The target is a bacterial MmcQ-like protein.

Target sequence: MVNIDTFKQLALSFPGVEAQPHFEKTSYRVKKKIFATHAPDSHIVCVKLSEIDQSVFCAFDKTIIYPVDNKWGKQGWTLVDLKKIRKEMLKDLLATAYNCVGSKK

Starting minibinder sequence: GGMSDAEFAAAANGGGAAAEEAAERERETPEEVRADIRRLQRTFRRIMEVHAEEGADSPDVMRRARHYSRVFRKQLRKLSVRLARRIRQALASQ

Nothing here is measured in an assay; every structure and every effect on binding is a computed prediction.

The first variant carries E7I and H67F, and predicted binding is unchanged relative to the reference, the best design so far (here the starting one). Binder Ile7 keeps the backbone hydrogen bond to target His22 and the contact with Phe23, but cannot form the salt bridge that Glu7 makes with target Lys25. Binder Phe67 meets target Ala59 just as the histidine does, while binder Met3 loses its contacts. Neither substitution is kept, since only an improvement replaces the reference.

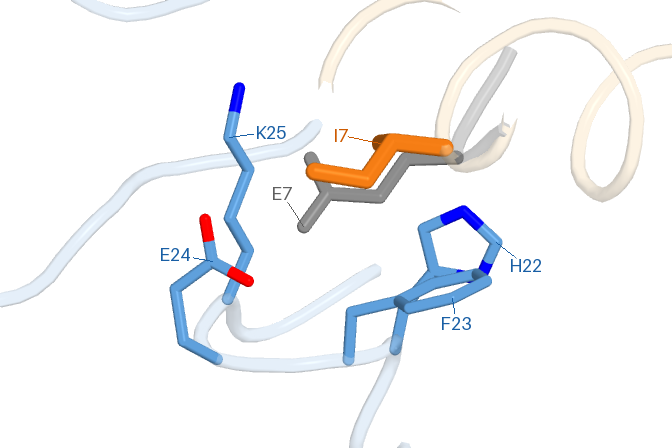
E7I beside target His22, Phe23, Glu24 and Lys25, with the old side chain gray, the new one orange and target residues blue. Only one of the repeated predictions is pictured each time, with dashes for its possible hydrogen bonds; the text follows the consensus of the predictions, so the two can differ.

With A10V, the modelled interface is likely equal to that of the reference. Binder Ala10 rests against target Phe23, and the larger valine also reaches His22, but the extra contact brings no evident benefit.

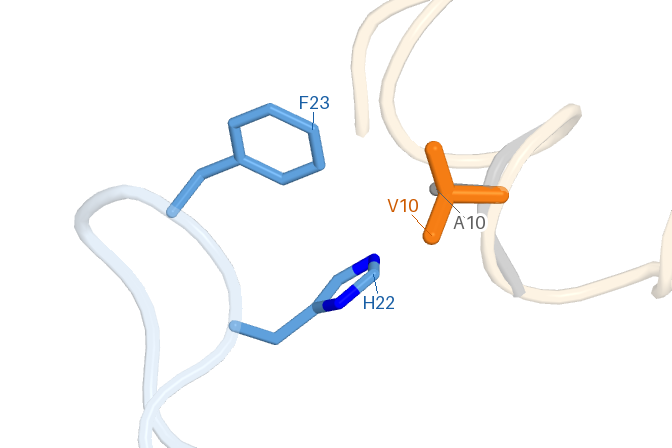
A10V with target His22 and Phe23.

Introduced into the reference, G15E and E28Q produce a predicted gain in binding. Both lie in binder loops. Gly15 only grazes target Lys33, and neither Glu15 nor either residue at position 28 has a lasting target contact. The pose shifts, however: binder Asp5 forms a salt bridge with target Lys25 and binder Ala6 meets target Val68, while binder Met3 leaves target Lys25, Thr37 and Trp77. The effect is probably indirect and cannot be assigned to either substitution alone. Both are carried forward.

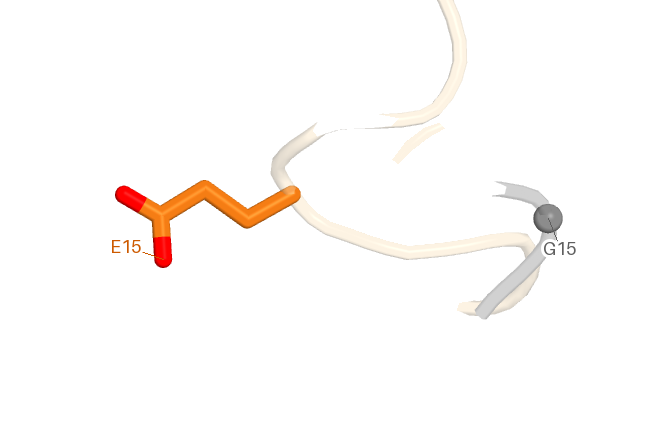
G15E, with the old binder laid onto the new pose and no target residue near enough to draw.

For L40N, predicted binding deteriorates sharply relative to the reference. Leu40, in binder helix 3, lies against target Ile52 and Val56, whereas the asparagine variant cannot be placed reliably on the target. A polar amide presumably gives up its water on this nonpolar patch without finding hydrogen-bond partners in return. Leucine stays.

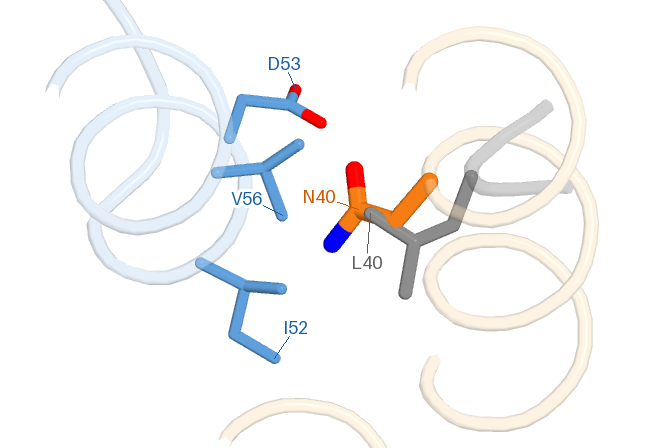
L40N with target Ile52, Asp53 and Val56.

With G2P and A56L, the modelled interface is likely better than that of the reference. Both positions are in binder loops and have no stable contact with the target before or after, so the contacts do not explain the gain. The pair joins the reference.

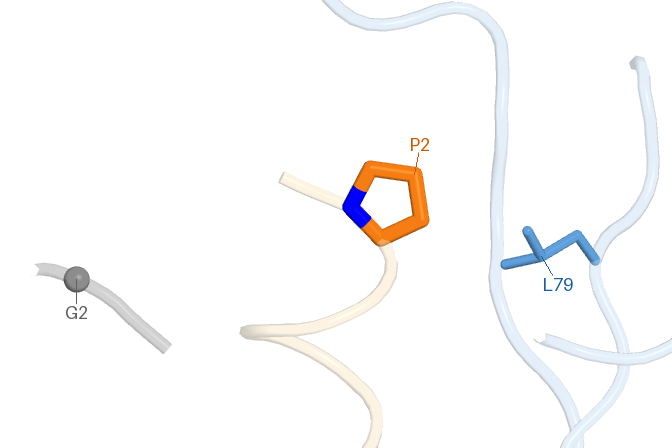
G2P near target Leu79, with the old binder laid onto the new pose.

Introduced into the reference, Y68S produces a gain in computed binding. Tyr68, in binder helix 4, leans on target Val56 and Ala59; the much smaller serine instead hydrogen-bonds to the backbone of Ala59. Binder Ile47 now reaches target Val56, binder Arg64 forms a salt bridge with target Asp61, and binder Arg46 moves its packing from target Asp92 to Met89. Removing the ring plausibly lets helices 3 and 4 settle more snugly against the target. Ser68 is carried forward.

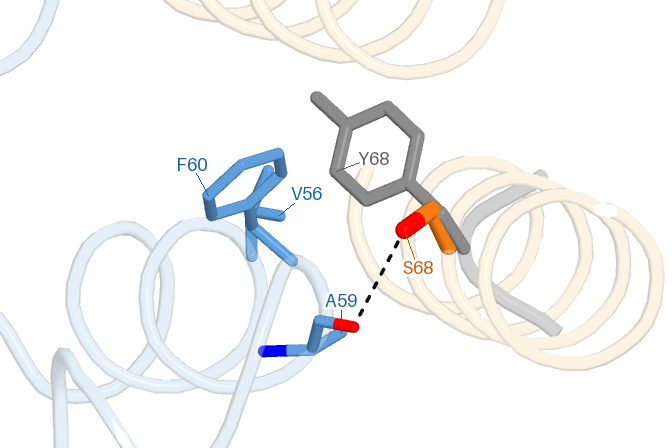
Y68S with target Val56, Ala59 and Phe60.

For E24D, predicted binding persists unchanged. Glu24, in binder helix 2, lies along target Lys104, while the shorter aspartate only brushes Lys104 and Lys105. Binder Glu21 gains a salt bridge with target Lys104, which may make up the difference.

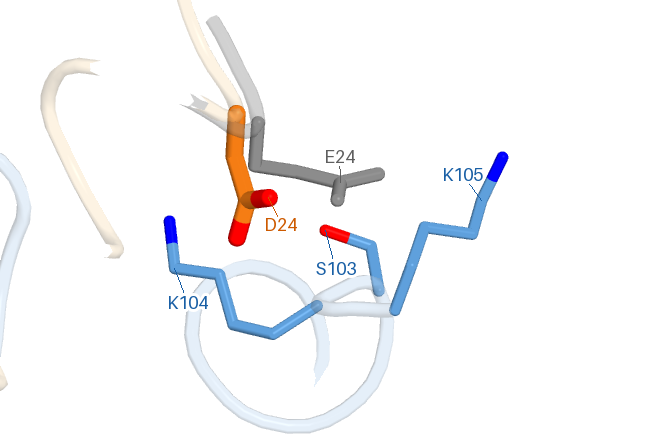
E24D with target Ser103, Lys104 and Lys105.

With F8L and S80L, the modelled interface likely matches that of the reference. Phe8, in binder helix 1, touches target His22, Lys25 and Ile34; leucine instead contacts His22 and Phe23 and makes a backbone hydrogen bond to His22. Binder position 80 has no lasting target contact in either form, and the bridge from binder Arg64 to target Asp61 disappears. An aromatic ring at position 8 appears dispensable.

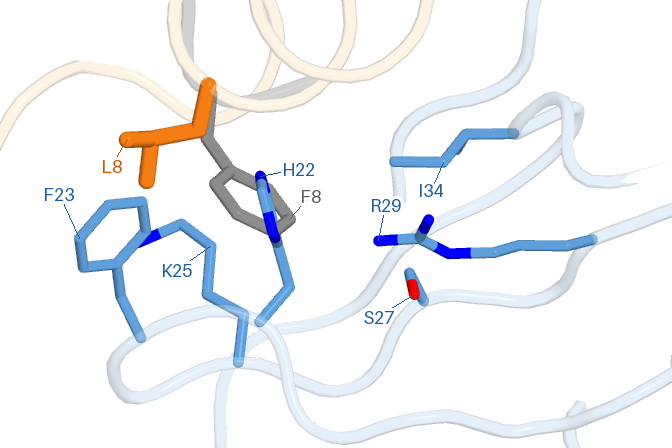
F8L among target His22, Phe23, Lys25, Ser27, Arg29 and Ile34.

Introduced into the reference, A12S produces no net change in predicted binding. Binder Ala12 touches target Ile34, whereas serine, in a shifted pose, lies against target Trp72 and hydrogen-bonds to Trp77. Binder Met3 returns to target Lys25, Thr37 and Trp77, as binder Asp5 and Ala6 release target Lys25 and Val68. The binder's amino-terminal segment thus seems to have two arrangements of similar merit, one using Asp5 at target Lys25 and the other using Met3.

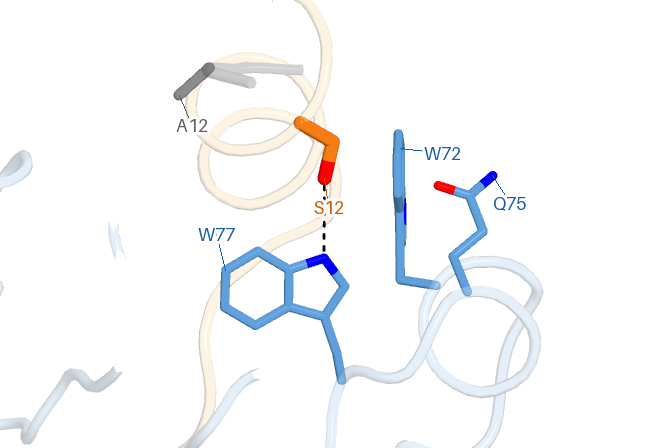
A12S with target Trp72, Gln75 and Trp77, the old binder laid onto the new pose.

For A9M with Q75M, predicted binding stays level with the reference. Binder Met75 covers the same target residues as the glutamine, Ile52, Ser55 and Val56, suggesting that a flexible chain of this length matters more than the amide. Binder position 9 trades target Ile34 and Trp77 for Trp72 as the pose shifts to the Met3 arrangement.

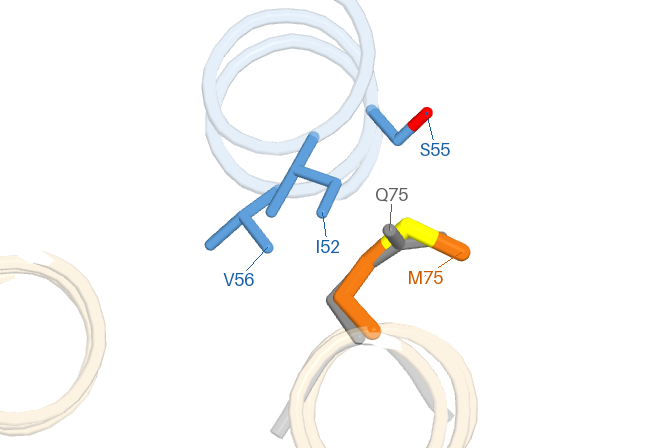
Binder Q75M with target Ile52, Ser55 and Val56.

With A9R and A10L, the computed interface is likely on a par with the reference. Binder position 9 again leaves target Ile34 and Trp77 for Trp72, and position 10 moves from Trp72 to Phe23. The arginine brings its positive charge near target Lys71, a potential repulsion that may be softened by solvent or offset by the returning contacts of binder Met3.

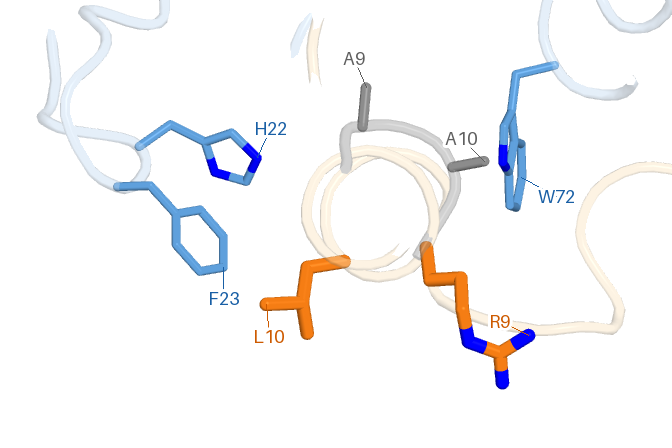
A9R and A10L with target His22, Phe23 and Trp72, the old binder laid onto the new pose.

Introduced together, N13Q and R64M produce no net change in predicted binding. Binder Asn13 nestles against target Lys33 and Ile34 and hydrogen-bonds to both, but in the shifted pose Gln13 has no lasting partner. Binder Met64 still touches target Asp61, without the salt bridge of the arginine. These polar links seem replaceable, perhaps because binder Met3 re-engages and binder Gly1 gains a backbone hydrogen bond to target Ser42.

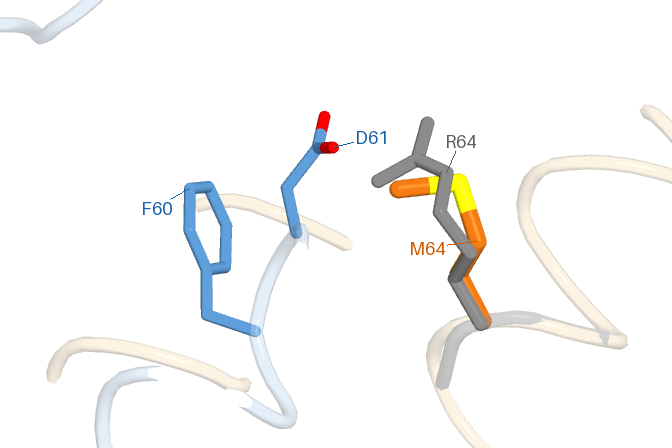
R64M with target Phe60 and Asp61.

For R64I with Q75F, predicted binding deteriorates greatly. In the reference, binder Arg64 pairs with target Asp61 and binder Gln75 lies across target Ile52, Ser55 and Val56; the variant has no dependable bound arrangement. Methionine is tolerated at each position in earlier variants, so loss of the charge or the amide is an unlikely explanation by itself. A rigid ring may crowd the target helix, or the β-branched isoleucine may suit binder helix 4 poorly, but the two effects cannot be separated. Both substitutions are dropped.

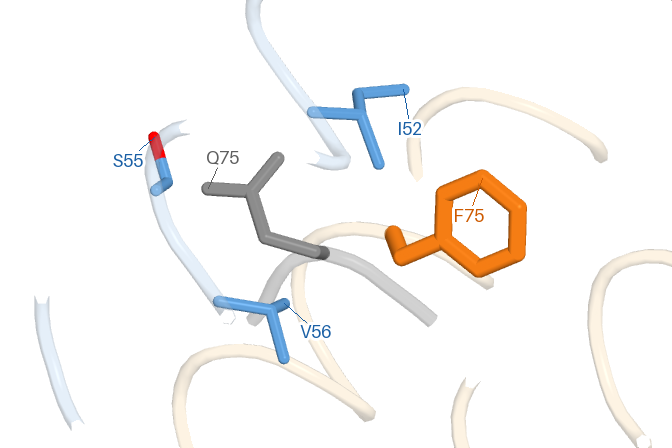
Binder Q75F with target Ile52, Ser55 and Val56, the variant laid onto the earlier design's pose.

With N13Q alone, the modelled interface is likely equal to that of the reference. The longer amide again loses the hold that binder Asn13 has on target Lys33 and Ile34, while binder Gly1 and Met3 gain contacts in a shifted pose. This rearrangement therefore needs no change at position 64.

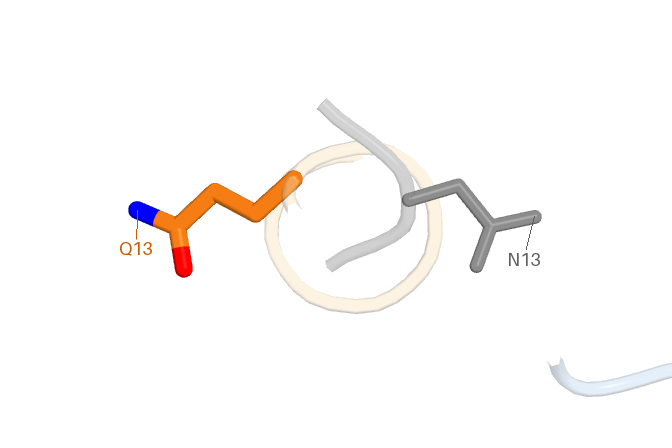
N13Q, with the old binder laid onto the new pose and no target residue close enough to show.

Introduced into the reference, T43I produces no net change in computed binding. Threonine and isoleucine are both β-branched, and both meet target Phe57 from binder helix 3, so the hydroxyl seems unnecessary. Binder Arg46 gains a salt bridge with target Glu88 but leaves Met89, and binder Glu20 loses its bridge to target Lys33.

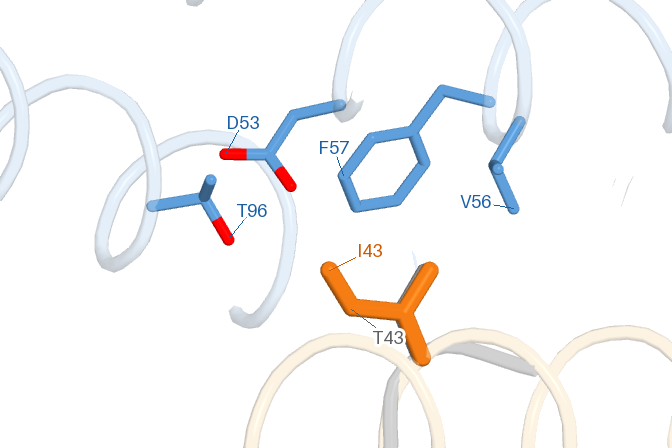
T43I with target Asp53, Val56, Phe57 and Thr96.

For D5N, predicted binding holds steady relative to the reference. Binder Asp5 touches target Cys46 and forms a salt bridge with Lys25; the neutral asparagine hydrogen-bonds to target Trp72 instead. Binder Ala6 loses its contacts as the pose shifts, and the return of binder Met3 may compensate.

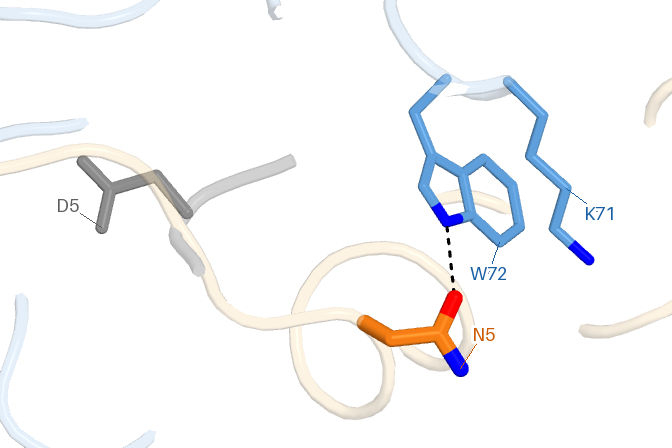
D5N with target Lys71 and Trp72, the old binder laid onto the new pose.

With M3I and A10S, the modelled interface is likely as good as that of the reference. Binder Met3 only skims target Lys25 in the reference, whereas Ile3 sits against Lys25 and Cys46. Binder position 10 passes from target Trp72 to Phe23, and binder Asp5 exchanges its salt bridge for a hydrogen bond to Trp72. Gains and losses in the shifted pose appear to balance.

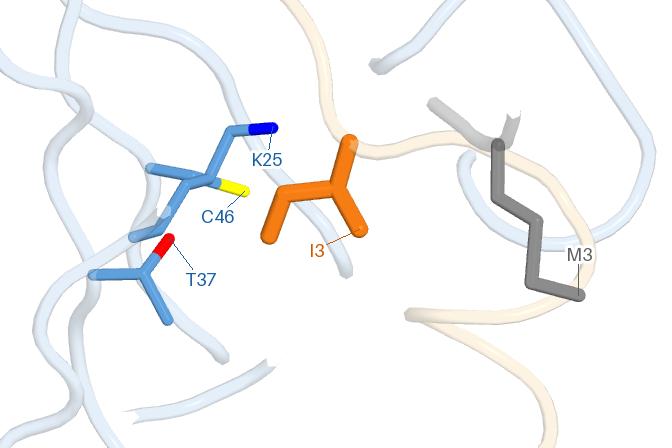
M3I with target Lys25, Thr37 and Cys46, the old binder laid onto the new pose.

Introduced into the reference, N13G produces no net change in predicted binding. Glycine keeps none of the contacts of binder Asn13 with target Lys33 and Ile34, and the Met3 arrangement returns. Since the side chain can be either lengthened or removed, its hydrogen bonds appear optional.

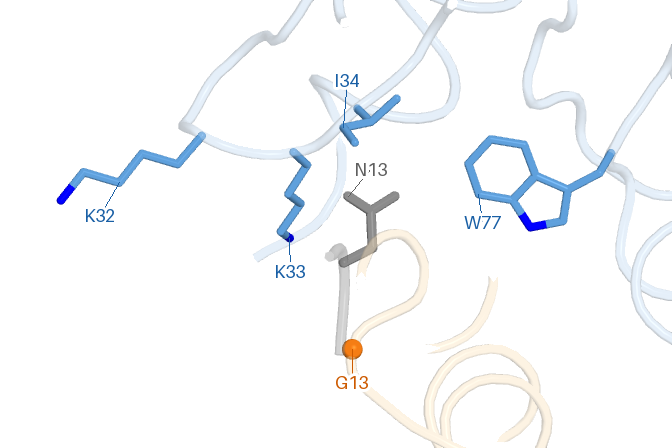
N13G with target Lys32, Lys33, Ile34 and Trp77.

For H51Y, predicted binding persists unchanged. His51, in binder helix 3, lies against target Phe60; tyrosine preserves that contact and adds a hydrogen bond to the Phe60 backbone. The new bond may merely replace hydrogen bonds to water, and histidine is retained.

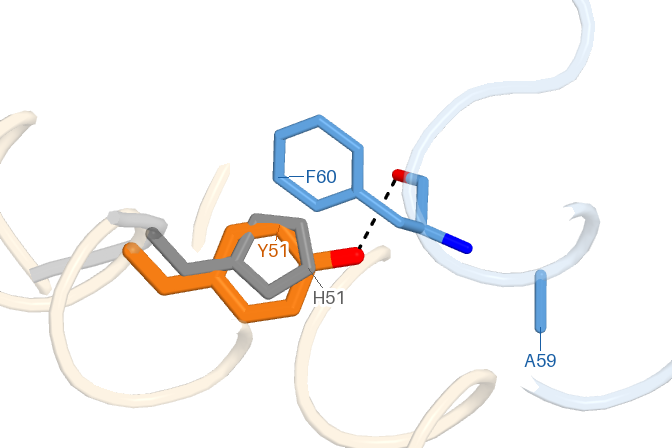
H51Y with target Ala59 and Phe60.

The best design overall carries G2P, G15E, E28Q, A56L and Y68S. It is predicted to bind far better than the starting design, and its interface is modelled with confidence.

Final sequence: GPMSDAEFAAAANGEGAAAEEAAERERQTPEEVRADIRRLQRTFRRIMEVHAEEGLDSPDVMRRARHSSRVFRKQLRKLSVRLARRIRQALASQ

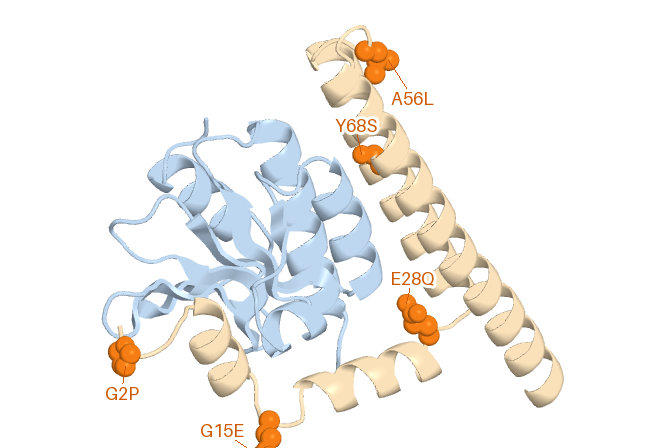
The final complex, with the target pale blue, the binder pale orange and side chains that differ from the start as orange spheres.

The predictions favor a binder whose helices 3 and 4 cover the target's nonpolar patch of Ile52, Val56, Phe57, Ala59, Phe60 and Met89. Binder Leu40 is the clearest requirement, accompanied by nonpolar Ile47, Val50, Val71 and Leu79, which are not varied here. Binder position 43 accepts threonine or isoleucine, position 51 histidine or tyrosine, and position 75 a flexible glutamine or methionine. At position 68, a small serine that bonds to the target backbone is preferred to tyrosine. Around this patch, binder Arg39, Arg46, Glu53 and Arg64 complement target Asp53, Asp92, Arg86 and Asp61, respectively, although the last pairing appears dispensable.

Binder helix 1, near target Lys25, Ile34, Trp72 and Trp77, tolerates many side chains, often by rearranging, but none tried there improves predicted binding. The loop pairs G15E with E28Q and G2P with A56L are favored despite having no lasting target contact. The changes to avoid are a polar residue such as asparagine at binder position 40 and the combination of isoleucine at 64 with phenylalanine at 75.